Weighing mutations in a minibinder against an Aeromonas VOC family protein

The target is a VOC family protein from Aeromonas.

Target sequence: MTIRAIDHFTLRTRALEQTVAFYREVVGLQEGVRPPFPFAGRWLYADGRPLLHLVASGTDEGLASYLGVRGKDHGSGCIDHISLRAEGADEVQARLLRLDIPFVSRLIPERGELQLFLQDNNGVMVELLFLNDTSQEDKR

Starting binder: SALYPYDRIYIRRFRKKDGKIYYRIERYRGGKRIKALEYGEAEFERKFKEAFGFEPNYEVLKRHFKRNKDAANLVVRKLQ

This is the structural model for those sequences.
């Protein structure tokens, strides 16, 4: 098998601190160590892996030299959303209510799975996917 | 769906003539008004805190109910 898994996602953002806050506080990732790249950025971890790499967009020459130039740092192009496996649906839904985060819920009938769709401050749609849901009374 | 049965839900916080605060939740399904839920302030706050683990904020809840029917359905489901 040549491809094993998704390794990470990289997001360019004009609002680095706001984006870190969203993925830490709303989504629940943890910030961790980052190699000393010649451009500003932050790494966010899930399960001890640096799953989401944030990069500060702008006129940074180090970024342009390392990753090239991109013309867009809002939305996700033809990638509709990023799906993250999550646990604790009741606790997550309570957190979204407390933080006043709009979300859409969907049940996948064939699999009995719960999807929560929310949007980050850069226009990226994020799905939280719950496969094991002892907290979802009406879906069983 | 039994999970999200209501297409419109409104919440109001108001004071009655007895001087006490009440919450009223009005629900609609297929455009038809369902019998409203009503709670005294202390009962609402206790049930909400038990279900969600934090104190309710009326302006936040009102915004959720207005903008996000899935969030409103969740609140109604957990209070019952």

All structures and binding outcomes here are computed predictions, and none has been checked by experiment.

Problem: Trial 1 makes F54S in a binder loop. The starting design, our first incumbent, has no reliable placement on the target, so its contacts are unknown. How does serine compare with phenylalanine?

Solution: It is predicted to bind worse. The placement stays uncertain, so contacts cannot explain why.

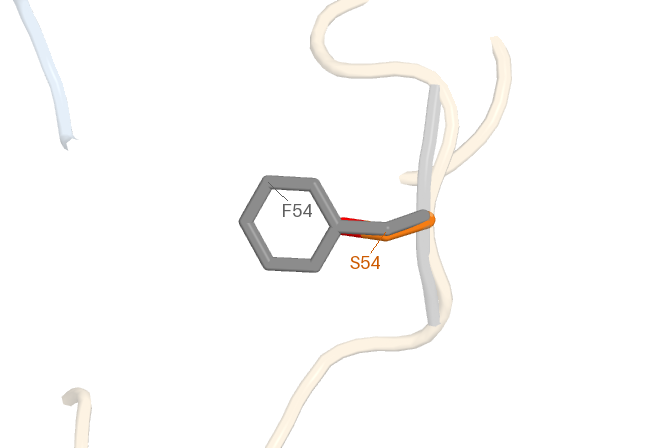
F54S, with the old side chain gray and the new one orange; target residues, blue in these close-ups, are too distant to appear here. These views use one predicted model apiece and draw its polar contacts as dashes; only those that persist from model to model count as bonds in the text.

Problem: Trial 2 makes F52E in the binder's first helix. What follows from trading a ring for an acid?

Solution: The mutation is predicted to be deleterious. No clear pose emerges, though losing hydrophobic bulk may matter.

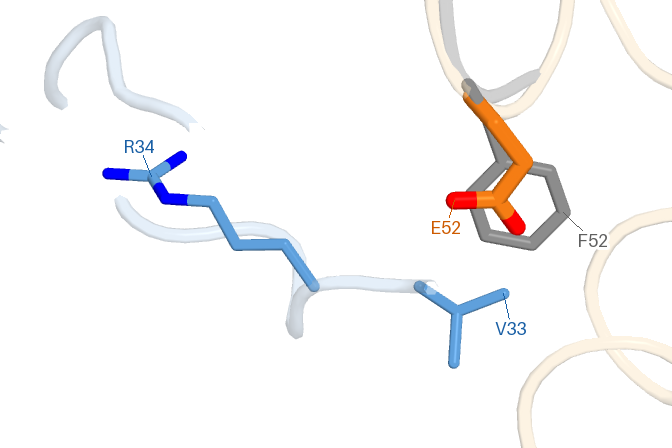
F52E with target residues V33 and R34.

Problem: Trial 3 returns to the binder loop with F54E. Does a negative charge suit it?

Solution: This variant is predicted to bind worse and remains unplaced. Both polar replacements rank below phenylalanine, suggesting a preference for a hydrophobic residue.

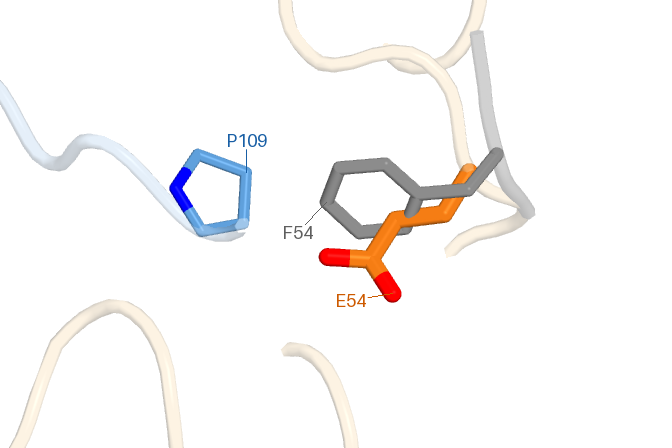
F54E with target residue P109.

Problem: Trial 4, A71G, removes a methyl group from the binder's third helix. Does it matter?

Solution: The change is predicted to be deleterious. There is no dependable pose to inspect, but glycine may loosen the helix and offers less surface for packing.

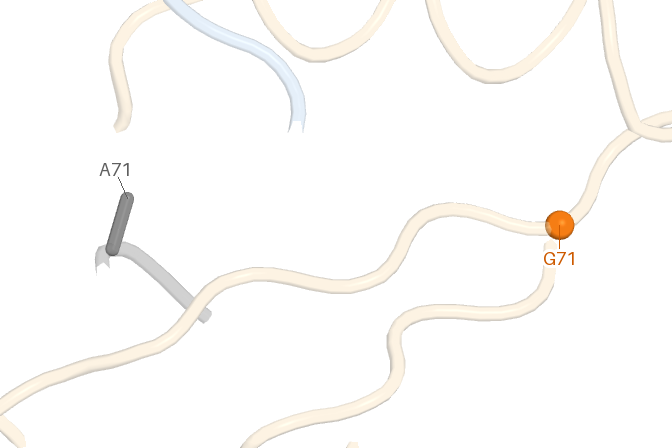
A71G, with no target residue near enough to draw.

Problem: Trial 5 makes K78R in the same helix. What does exchanging one positive residue for another do?

Solution: The exchange is predicted to be neutral, with the binding mode still unresolved. The starting design remains the incumbent.

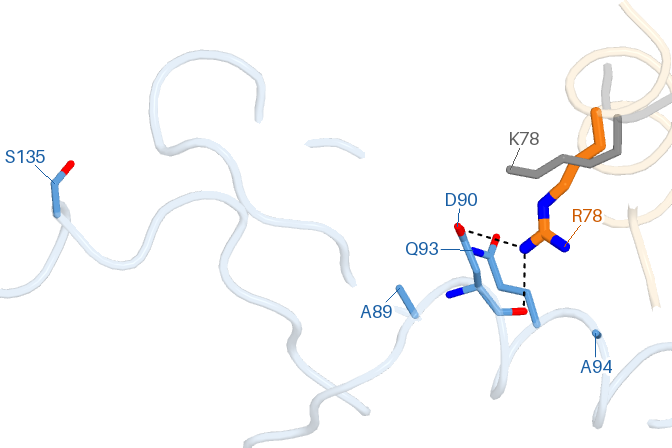
K78R with target residues A89, D90, Q93, A94 and S135.

Problem: Trial 6 makes A71L. How does a larger hydrophobic side chain fare at this binder position?

Solution: It is predicted to bind far better, and A71L becomes the incumbent. The binder now adopts a well-defined pose, with L71 against target Q93, L97 and F103. Leucine probably anchors the helix on a largely hydrophobic patch that alanine and glycine are too small to cover.

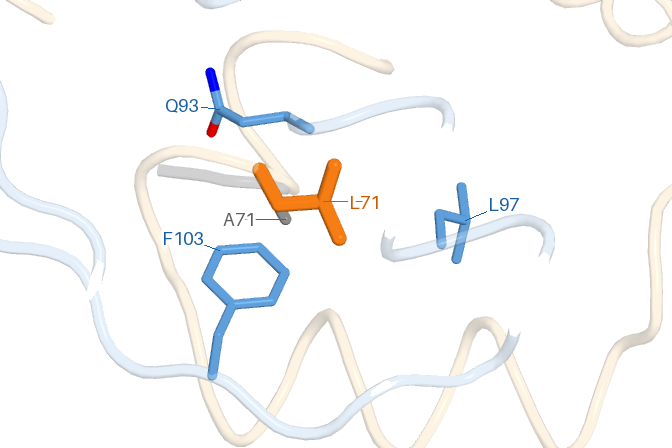
A71L with target residues Q93, L97 and F103.

Problem: In the incumbent, binder K78 forms a salt bridge with target D90. What happens with K78F in trial 7?

Solution: The mutation is predicted to destabilize the complex severely. The binder loses its defined pose, plausibly because a phenyl ring cannot replace the charge pairing with the target's acid.

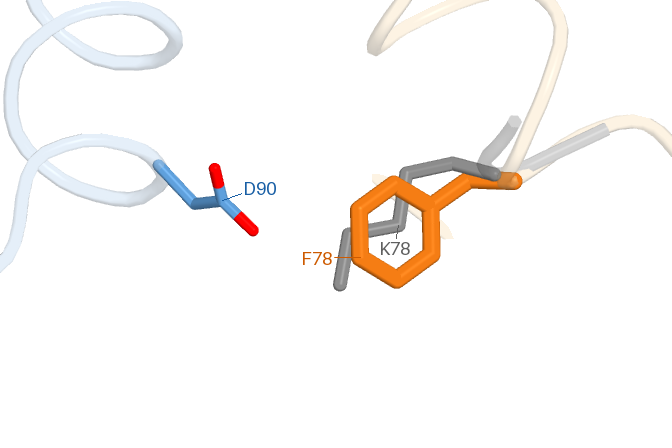
K78F with target residue D90.

Problem: Binder F52, in the first helix, rests against target A94. How does F52P fare in trial 8?

Solution: It is predicted to bind far worse, and no reliable pose remains. Proline removes the aromatic ring and lacks the backbone hydrogen used in helical bonding, so both packing and fold may suffer.

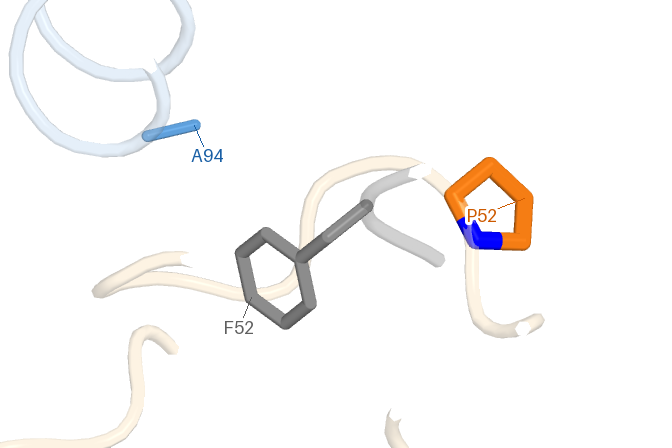
F52P with target residue A94.

Problem: Binder V60, in the second helix, lies against target D100. Trial 9 makes V60K. What does a positive charge do beside this acid?

Solution: The mutation is predicted to be deleterious. K60 still touches target D100 but forms no salt bridge. It probably gives up valine's compact fit without an electrostatic return.

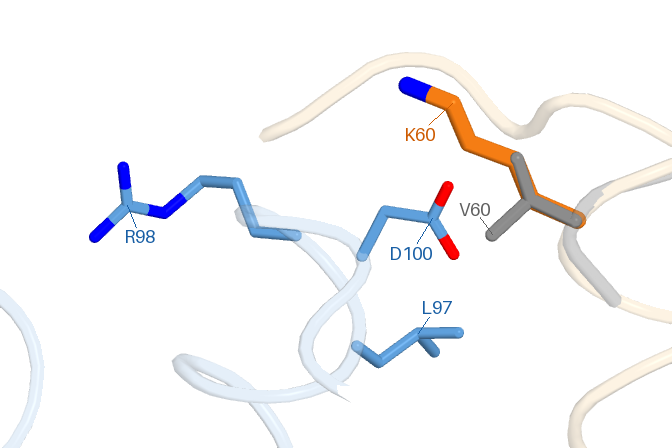
V60K with target residues L97, R98 and D100.

Problem: Trial 10 replaces the same valine, next to target D100, through V60Y. Does an aromatic ring suit the site?

Solution: Tyrosine is predicted to be strongly deleterious, leaving the placement uncertain. Taken with lysine, this suggests limited room for large side chains.

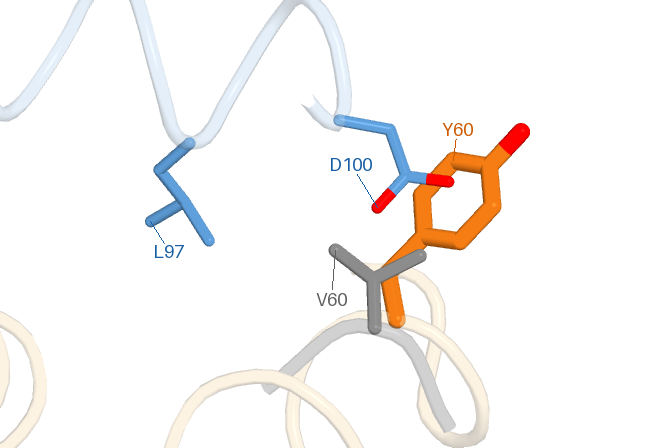
V60Y with target residues L97 and D100.

Problem: Binder L74, in the third helix, contacts target D90. What is the effect of L74K in trial 11?

Solution: The variant is predicted to bind worse. K74 packs against target D90 and Q93, making a salt bridge with the former and a hydrogen bond with the latter. Binder L3 gains contact with target P109, and binder D70 switches its hydrogen bond from target S105 to Q93. Meanwhile, binder F52 and R67 lose contact with target A94 and P102, respectively. The new pairing may shift the binder at a cost greater than the local gain.

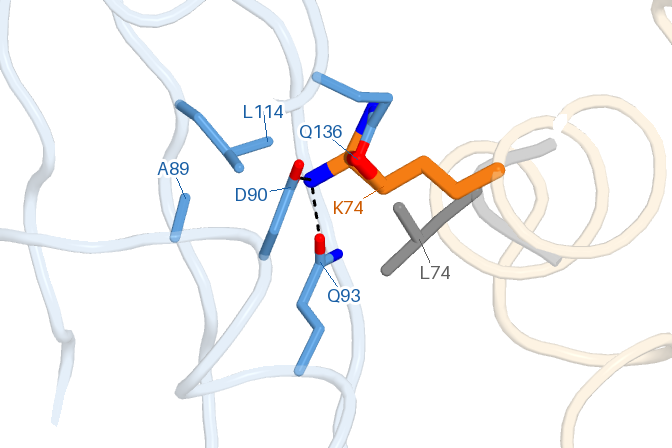
L74K with target residues A89, D90, Q93, L114 and Q136.

Problem: Binder D70, early in the third helix, hydrogen-bonds to target S105 and packs against S105 and L114. What does D70S do in trial 12?

Solution: It is predicted to stabilize the complex, making A71L/D70S the incumbent. S70 hydrogen-bonds to target Q93 and S105, while binder R67 loses contact with target P102. A small, uncharged residue is probably easier to bury near the target's hydrophobic L114 than a carboxylate, which holds tightly to water.

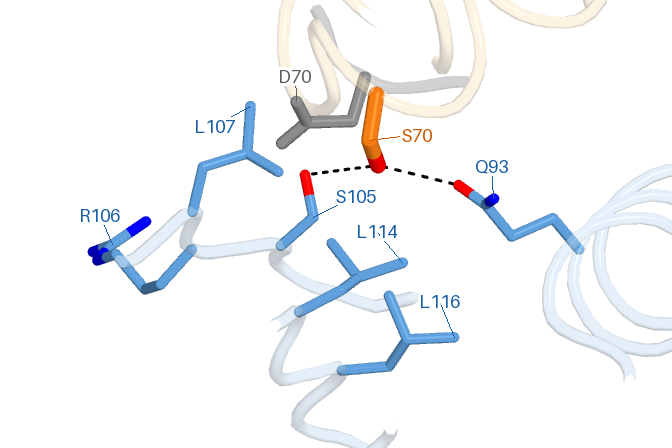
D70S with nearby target residues, including Q93, S105 and L114.

Problem: Binder L71 touches target Q93, L97 and F103 and makes a backbone hydrogen bond to Q93. How does L71V compare in trial 13?

Solution: Valine is predicted to destabilize the complex. V71 reaches only target F103, and binder F48 loses its contact with target L97. Alongside alanine and glycine, this suggests that the position needs leucine's reach as well as its hydrophobicity.

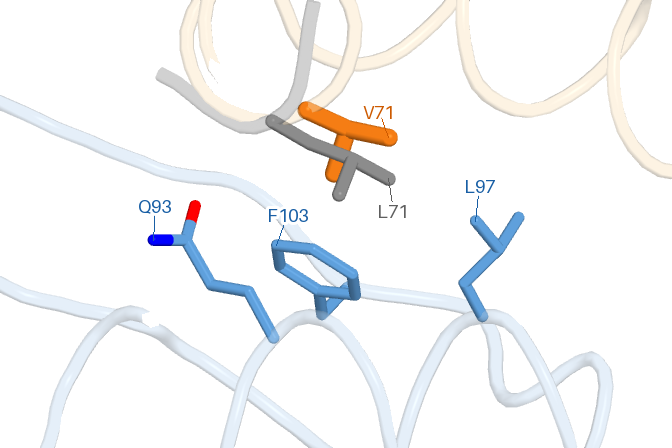
L71V with target residues Q93, L97 and F103.

Problem: S1, at the binder's amino terminus, has no persistent target contact. Does S1D change anything in trial 14?

Solution: The effect is predicted to be neutral, and serine stays. Aspartate finds no steady partner either, which likely explains the indifference.

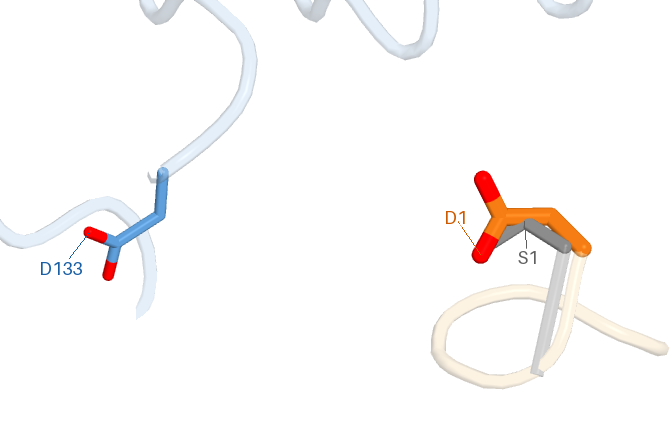
S1D with target residue D133.

Problem: Binder S70 hydrogen-bonds to target Q93 and S105. What happens when trial 15 removes its hydroxyl with S70A?

Solution: The variant is predicted to bind about as well, so the incumbent stands. A70 makes a backbone hydrogen bond to target S105, and binder L74 gains contact with target Q93. Serine's advantage over aspartate therefore probably comes from shedding charge or bulk more than from its hydroxyl.

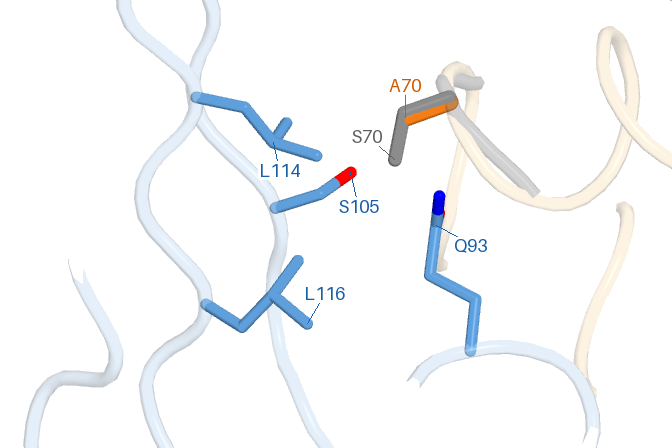
S70A with target residues Q93, S105, L114 and L116.

Problem: Binder K69, in the third helix, only grazes target S105. How does K69R fare in trial 16?

Solution: It is predicted to be neutral and is not kept. R69 brushes target S105 and L107, and binder S70 gains contact with target L114. These additions seem too marginal to matter.

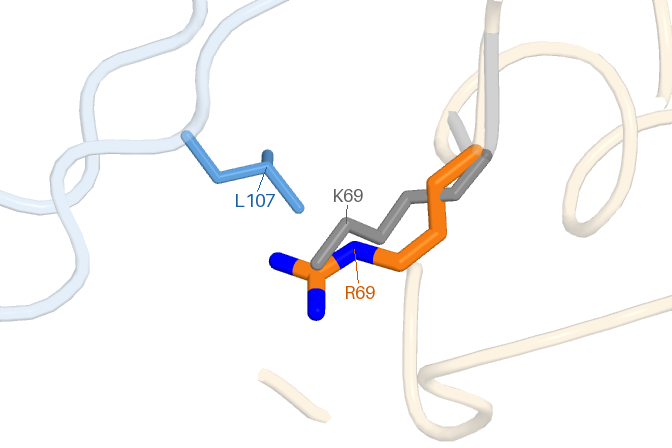
K69R with target residue L107.

Problem: Binder H64, in the second helix, sits against target L97 and F103 and hydrogen-bonds to target D100. What does H64L do in trial 17?

Solution: Leucine is predicted to be highly deleterious. L64 retains only the contact with target L97, and binder K78 ends up near the like charge of target K139. Histidine probably suits this boundary because its flat ring can pack on hydrophobic residues while bonding to an acid.

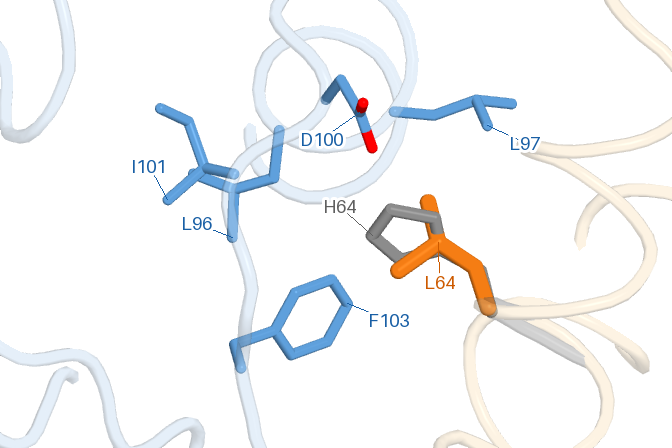
H64L with target residues L96, L97, D100, I101 and F103.

The best design overall is A71L/D70S, which has a confidently modelled interface and is predicted to bind far better than the start.

Final binder: SALYPYDRIYIRRFRKKDGKIYYRIERYRGGKRIKALEYGEAEFERKFKEAFGFEPNYEVLKRHFKRNKSLANLVVRKLQ

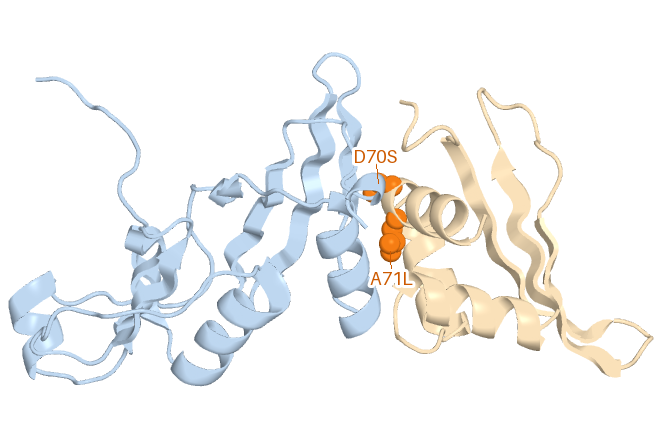
The final complex, with the target pale blue, the binder pale orange and the side chains changed by A71L/D70S as orange spheres.

The predictions favor a binder that covers the target's hydrophobic patch at L97 and F103. Binder position 71 needs a nonpolar side chain with leucine's reach, and position 64 favors histidine, which also bonds to target D100. Binder F48, F54 and L61 add hydrophobic packing on target L97, while binder F52 covers target A94.

Around this core, the models favor positive residues facing the target's acids: binder R77 and K78 pair with target D90, and binder R63 with target D100. Binder N68 hydrogen-bonds to the target backbone at F103 and S105. Binder position 70 does best small and uncharged, as serine or alanine, and position 60 as a compact valine.

The predictions argue against shortening binder L71, replacing H64 with leucine or K78 with phenylalanine, enlarging V60, making F52 or F54 polar, and putting proline at position 52. They also caution against adding lysine merely because a target acid is close, since even a new salt bridge can come with lost packing elsewhere.